A site built from exposed leucines, loop backbone and scattered positive charges poses an awkward chemical problem: a binder has to cover the greasy side chains without depriving the polar groups beside them of hydrogen bonds. Here that surface belonged to a bacterial SHOCT domain-containing protein.

Target sequence: MSILLLKLRGNPTLNRTIWPPELYIYDDLLTYRKRKWFVVREVTISYNQIAQATLHHSLLFAHLEIVTTGTDDLIVKYMGKKTGVRAKKILDQKLYHAHSKLHQEGEVDHSKMNVYEKGLNRYRELLNRGKITKKEYEKKKRDLLKRVE

Starting design, a helical minibinder of 93 residues: MRRLKRRFRRLVRRFRRFMEENDDEFLTSEEMEELAEILIDIMERVARRMEGRPRNRRAVRRIRYDADYLRRHPNAKNFAVAAEILYLALKEQ

Backbone model:
């Protein structure tokens, strides 16, 4: 039975929707929920499917970005800063344990993980600067994952 | 536009100090109303400077809408939203 540790929700006005994305942080997994009109998209992922979590600060709000090993990175934009900091702390702890377990089982080499993280950060910076498209970013991320497998 | 940005930064610092002492985002008080009035004035002045360019039409409309909303509901939550919108508009200038 999953225990809810924290629920995040983006500000509706700043996200320009009455249905801003929500993230539910459980002790063993995450659930991301986004609604657009009549379609509800729910994604449940385990912590071993998360490469990293990044907290971005704006003026009075924060954004939480979760990079997954799959095709869908998750973002909750414009949450309260205190909630964002709390979420980041929880996620960092969960990711540390998940990545340590994979290392103990021999599935992930620290050297290969460092290469993946460095490459991913470079491509994310390029995407953020408008140097590559989202399609190009997803392709390069997939190619990086192949290299560490 | 430099003067407005500087005034805006000082206002945000004042708001942050206010919120350290008053952790209620729906709080209204004379000080919160004063902070809101200052922000609204800055927002209207920024909108006026931006409206000369057709490219800014959407941003100007948004600034004026959120300034009006804050005028009607001058609480800390609405201040924070309006300030964020102004901040984003100023970054694009």
């Amino acid at each position: 039975m999953s225990i809810l540790l924290l629920k995040l929700r983006g500000n509706p006005t700043l996200n320009r929707t009455i249905w801003p994305p929500e993230l539910y942080i459980y002790d063993d997994l995450l659930t991301y929920r986004k609604r657009k009109w009549f379609v509800v998209r729910e994604v449940t992922i385990s912590y071993n499917q998360i490469a990293q979590a990044t907290l971005h600060h704006s003026l009075l709000f924060a954004h939480l970005e979760i990079v997954t090993t799959g095709t869908d990175d998750l973002i909750v934009k414009y949450m309260g800063k205190k909630t964002g900091v709390r979420a980041k702390k929880i996620l960092d702890q969960k990711l540390y344990h998940a990545h340590s377990k994979l290392h103990q089982e021999g599935e992930v080499d620290h050297s290969k993980m460092n290469v993946y993280e460095k490459g991913l950060n470079r491509y994310r910076e390029l995407l953020n600067r408008g140097k590559i498209t989202k399609k190009e970013y997803e392709k390069k991320k997939r190619d990086l994952l192949k290299r560490v497998e | 536009m430099r003067r407005l940005k500087r005034r805006f930064r000082r206002l945000v610092r004042r708001f942050r100090r206010f919120m350290e002492e008053n952790d209620d985002e729906f709080l209204t008080s004379e000080e919160m109303e004063e902070l809101a009035e200052i922000l609204i004035d800055i927002m209207e002045r920024v909108a006026r400077r931006m409206e000369g360019r057709p490219r800014n039409r959407r941003a100007v409309r948004r600034i004026r809408y959120d300034a009006d909303y804050l005028r009607r509901h001058p609480n800390a939550k609405n201040f924070a939203v309006a300030a964020e919108i102004l901040y984003l508009a100023l970054k694009e200038q």

On the target, loop residues S58, L59, L60 and F61 lay alongside T13 and L14 from a helix and Y78 from a strand, with R16, K81 and K82 supplying the charge. Every structure and outcome described here was computed, and none was measured.

## Trial 1: F15L

F15L, in the binder's first helix, was predicted to diminish binding sharply. The phenylalanine had rested against target L60, and with leucine the binder could not be placed reliably. Hydrophobic character alone was apparently insufficient, perhaps because leucine lacks the ring's reach and broad face.

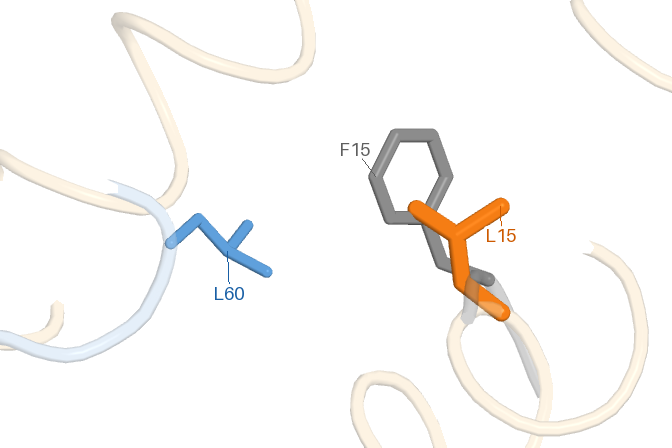
F15L laid onto the earlier pose near target L60, with the old side chain in gray, the new one in orange and the target in blue. Each close-up shows one of several predicted models, with close polar atoms joined by dashes; the text goes by what most predictions agree on, which may be fewer bonds.

## Trial 2: R16G

With R16G in helix 1, the design was far less likely to bind, by the model. The arginine had hydrogen-bonded to the backbone of target L59, despite lying near the like charge of target K81. The variant had no dependable pose. Glycine removes the side chain and also tends to loosen a helix, so either effect could have contributed.

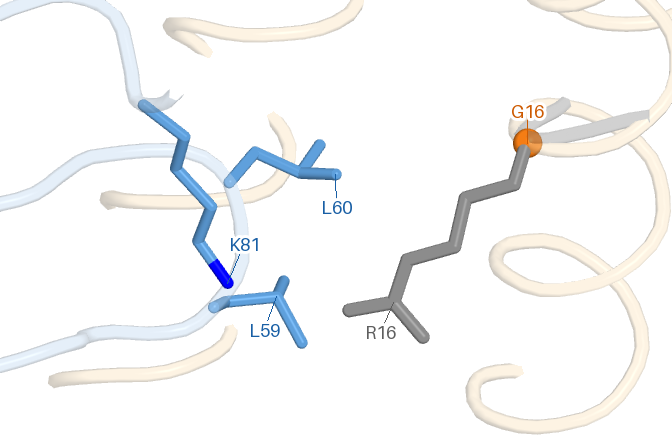
R16G superimposed on the earlier pose, with target L59, L60 and K81.

## Trial 3: F8V and V81Y

Pairing F8V in helix 1 with V81Y in helix 4 greatly diminished predicted binding. Binder F8 had packed against target L59, and V81 against target T13 and L14; afterwards no convincing complex emerged. Valine may have left a gap or tyrosine may have crowded its neighbours, but the two effects could not be separated.

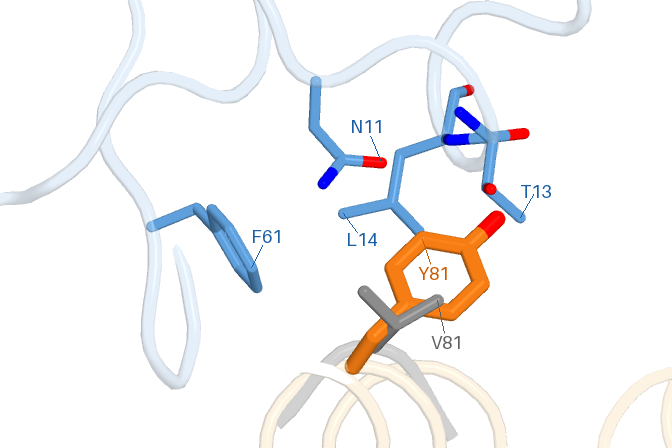
V81Y laid onto the earlier pose among target N11, T13, L14 and F61.

## Trial 4: F18L, F26N and R58E

Together, F18L, F26N and R58E were predicted to boost binding, and this variant replaced the starting design as the running best. In helix 3, binder R58 had sat close to target R16, and glutamate turned that pairing of like charges into a salt bridge. Positions 18, in helix 1, and 26, in a loop, made no lasting target contact before or after, while binder D23 lost its salt bridge to target K82. The charge reversal was the most visible explanation, though it was never tested alone.

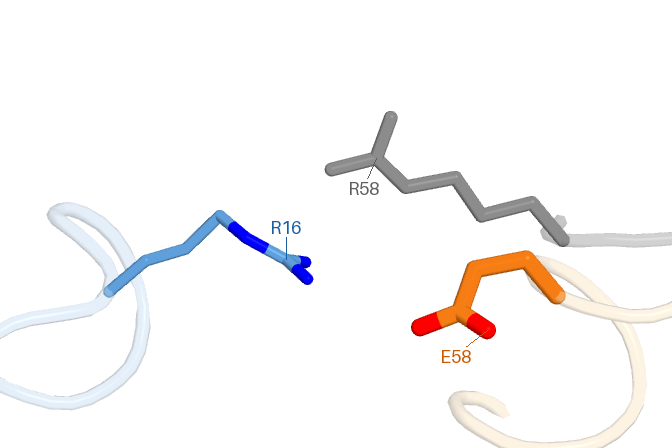
Binder R58E beside target R16.

## Trial 5: N75L

The loop substitution N75L made the design more likely to bind, by the model, and was carried forward. Neither residue had a persistent contact with the target, but the salt bridge from binder D23 to target K82 returned. Any benefit was presumably indirect, perhaps through the loop's conformation.

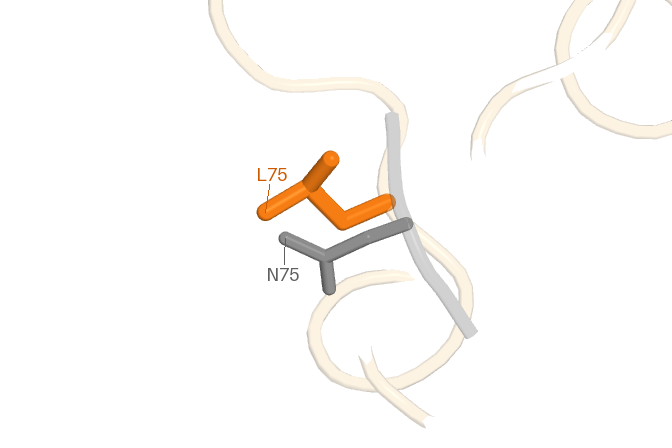
N75L, with no target residue near enough to be drawn.

## Trial 6: V12W, R62Y and L88I

Predicted binding was much diminished by the combination of V12W, R62Y and L88I. In the running best, V12 in helix 1 touched target L59, and L88 in helix 4 touched target Y78. R62, in helix 3, hydrogen-bonded to the backbone of target T13 and lay against target R16 despite their shared charge. The variant found no clear docking position, possibly because of tryptophan's bulk or the loss of the arginine.

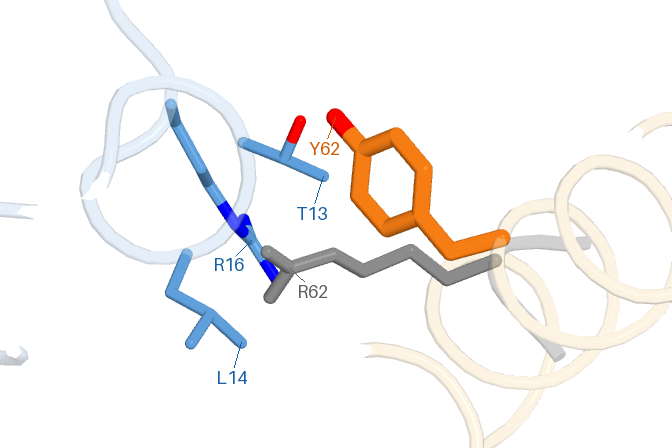
R62Y overlaid on the earlier pose, with target T13, L14 and R16.

## Trial 7: E84W

E84W, in helix 4, left the design far less likely to bind in the model. The glutamate had nestled among target L14, L59, F61 and Y78 while hydrogen-bonding to S58 and the backbone of L59 and L60. With tryptophan there was no trustworthy pose. A large indole probably could neither fit that space nor replace the carboxylate as a hydrogen-bond acceptor.

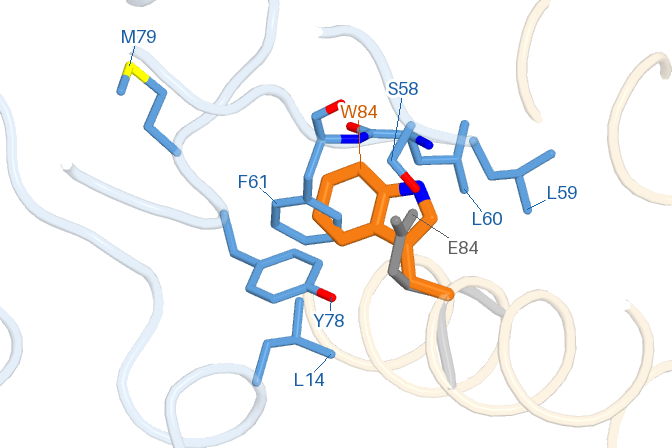
E84W laid onto the earlier pose, surrounded by target L14, S58 to F61, Y78 and M79.

## Trial 8: R16E

Binder R16E left predicted binding essentially unchanged and was not kept. Glutamate gave up the hydrogen bond to the target L59 backbone, removed the like-charge pairing with target K81 and packed against target L60; binder R62 also stopped leaning on target R16. Gains and losses may have cancelled. Since arginine proved dispensable, the earlier glycine result more likely reflected a looser helix or the absence of any side chain.

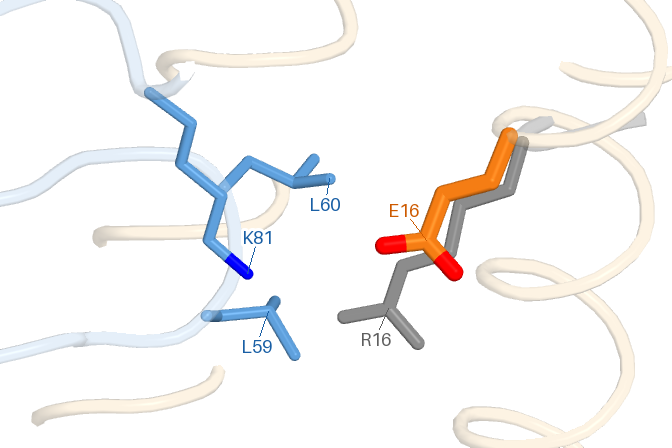
Binder R16E with target L59, L60 and K81.

## Trial 9: A83H

A83H, in helix 4, was predicted to diminish binding severely. Alanine had only grazed target L59 and L60, and the histidine variant could not be docked with any certainty. That light contact may have marked a narrow gap, with room for a methyl group but not a ring.

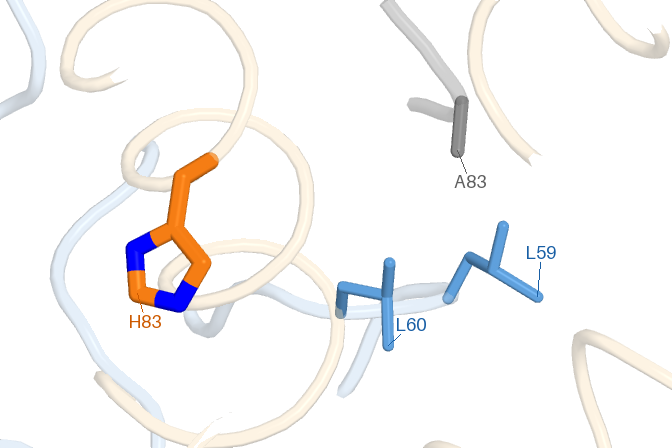
A83H superimposed on the earlier pose beside target L59 and L60.

## Trial 10: V12I, A80N and L88E

The design carrying V12I, A80N and L88E was much less likely to bind, by the model. I12 still met target L59, and N80 in helix 4 met target L60 and F61 as alanine had, while E88 only brushed target Y78, where leucine had packed. These modest changes did not fully explain so large a drop. Placing polar groups against a hydrophobic surface may have carried a desolvation cost.

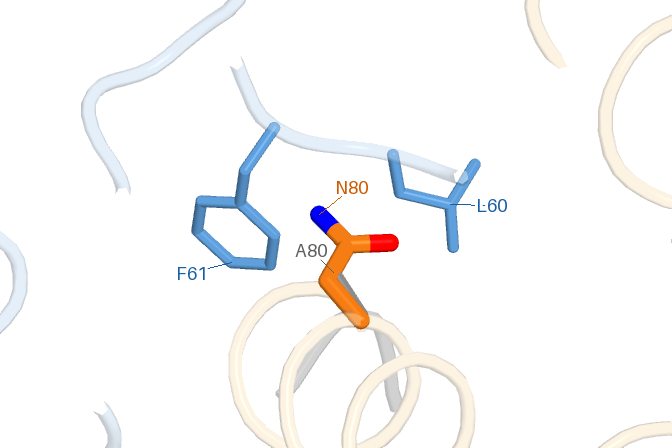
A80N against target L60 and F61.

## Trial 11: D23K, R62A and E84K

Combining D23K, R62A and E84K diminished predicted binding drastically. No reliable complex remained, and each substitution had removed a polar partner: the binder's loop residue D23 for target K82, R62 for the target T13 backbone, and E84 for target S58 and the adjoining backbone. Lysine cannot accept hydrogen bonds as a carboxylate does, although the loss could not be assigned to any one position.

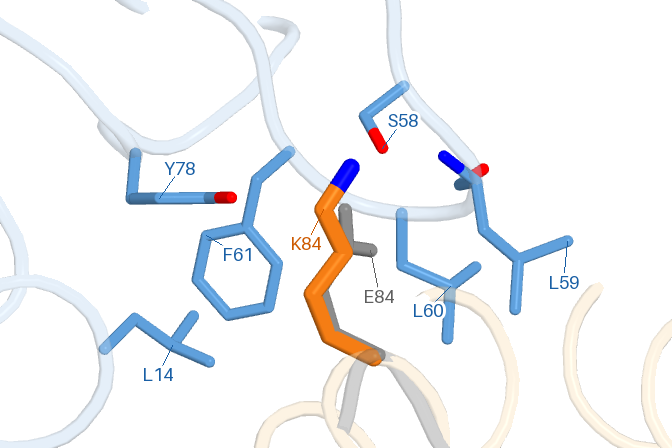
E84K laid onto the earlier pose, with target L14, S58 to F61 and Y78.

## Trial 12: F15M, A80G and Y87F

With F15M, A80G and Y87F, the model made binding far less likely. Binder F15 had covered target L60, A80 had contacted L60 and F61, and Y87 in helix 4 had lain against L59. The variant's placement was uncertain. Each substitution trimmed a side chain facing this target loop, and glycine may also have weakened helix 4.

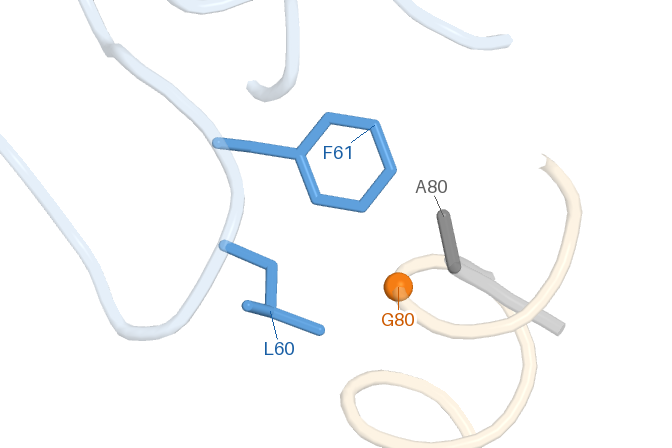
A80G beside target L60 and F61.

## Trial 13: V81F and I85Y

V81F and I85Y, a turn apart in helix 4, were predicted to diminish binding greatly. Valine had fitted against target T13 and L14, and isoleucine against L14, whereas the aromatic pair gave no well-defined pose. As with V81Y, crowding was a plausible cause, but neither ring at position 81 was tried alone.

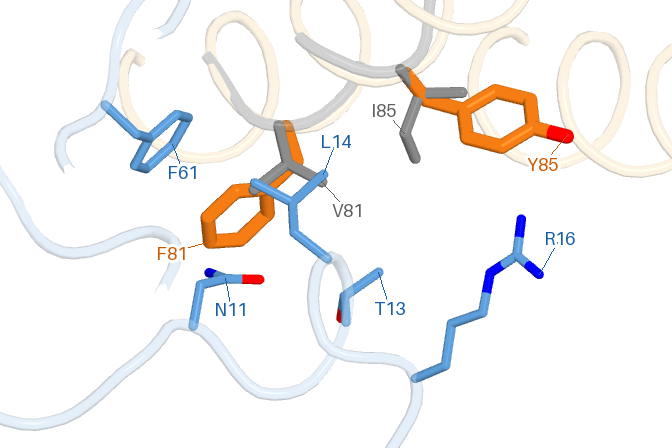
V81F and I85Y with target N11, T13, L14, R16 and F61.

## Trial 14: F15Y and D66Q

F15Y with D66Q boosted predicted binding, and both entered the running best. Tyrosine preserved the packing on target L60, and glutamine in helix 3 only skimmed target T13, as aspartate had. The contacts did not explain the gain or show which substitution produced it. Retaining a ring at position 15 was at least consistent with the poor showing of leucine and of the methionine-containing variant.

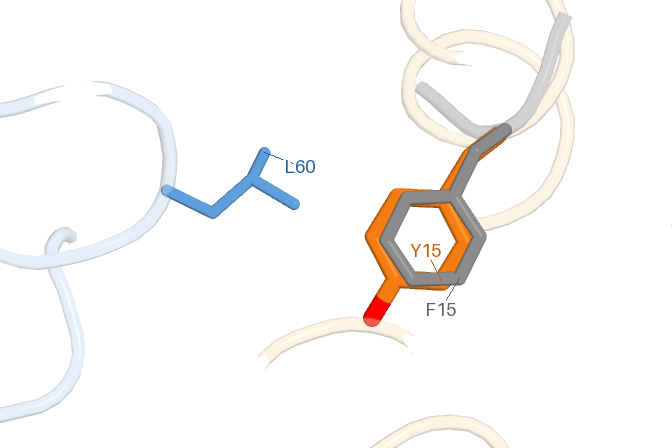
F15Y next to target L60.

## Trial 15: E84D

By the model, E84D made the design far less likely to bind. Aspartate kept the charge, yet no credible pose was found. Being a methylene shorter, it probably could not reach target S58 and the L59 and L60 backbone from the same helix position, and it offered less surface to the surrounding hydrophobic residues.

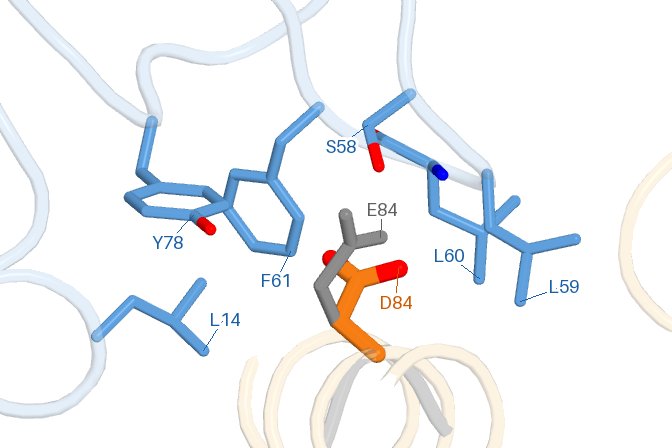
E84D overlaid on the earlier pose among target L14, S58 to F61 and Y78.

## Trial 16: A83I

A83I was predicted to diminish binding steeply. Isoleucine packed on target L60, which alanine had scarcely reached, but binder A80 lost its own contact with L60. Binder E84 also lost both its packing and its backbone hydrogen bond with target L59. The branched side chain seemed to wedge helix 4 away from the loop, gaining a contact at its neighbours' expense.

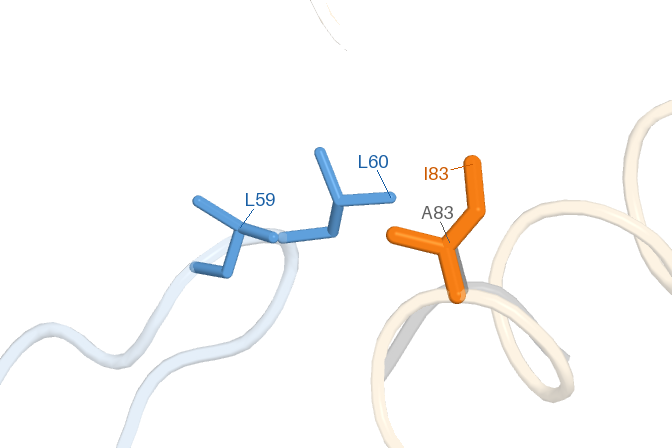
A83I with target L59 and L60.

## Trial 17: R16Q, A80K and A83L

After R16Q, A80K and A83L, the binder was less likely to bind, by the model. Q16 lacked arginine's backbone hydrogen bond or any other stable contact, K80 kept the packing on target L60 and F61, and L83 pressed on L59 and L60. Binder D24 gained contact with target K82, and R62 a hydrogen bond to the target L14 backbone. However, binder F8 left target L59, E84 left target Y78, and the D23 salt bridge broke. The larger side chains may have shifted how the binder sat.

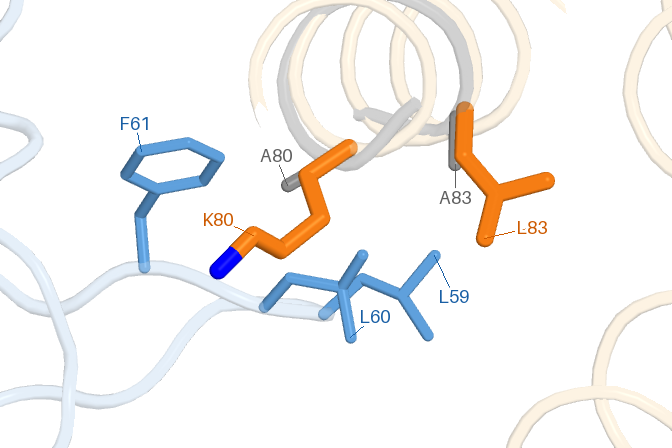
A80K and A83L against target L59, L60 and F61.

## Trial 18: V81I

V81I left the design about as likely to bind in the model, so valine stayed. Isoleucine retained the contacts with target T13 and L14 and also reached N11. There was apparently room for a slightly larger aliphatic group, but no clear reward for it.

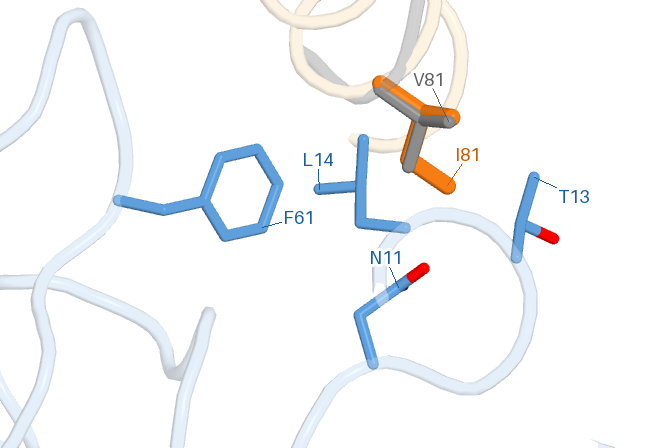
V81I among target N11, T13, L14 and F61.

## What this target wants from a binder

The overall best was the design from trial 14, carrying F15Y, F18L, F26N, R58E, D66Q and N75L. It had a confidently predicted interface and was far more likely to bind than the starting design, by the model.

Final sequence: MRRLKRRFRRLVRRYRRLMEENDDENLTSEEMEELAEILIDIMERVARRMEGRPRNREAVRRIRYQADYLRRHPLAKNFAVAAEILYLALKEQ

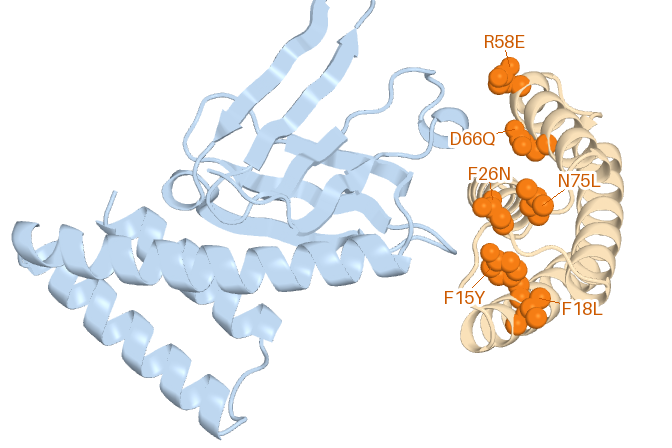
The final complex, with the target in pale blue, the binder in pale orange and the side chains that differ from the start as orange spheres.

The predictions favored a glutamate at binder position 84, long enough to hydrogen-bond to target S58 and the L59 and L60 backbone; neither aspartate nor tryptophan could stand in. Around it they favored hydrophobic cover: binder F8, V12 and Y87 on target L59, an aromatic ring at position 15 on target L60, aliphatic residues at 81 and 85 on target L14, and L88 on target Y78. Alanines at 80 and 83 appeared to let helix 4 approach closely. Several of these preferences rested only on combined substitutions.

At the edge, the favored design paired binder D23 with target K82 and binder R62 with the target T13 backbone. It also dropped the positive charge at binder position 58, although the E58 salt bridge was not among the final contacts. Binder position 16 accepted either charge. The predictions argued against glycine in the contacting helices, bulk at 83 and, more tentatively, rings at 81 and 85 or polar groups at 80 and 88.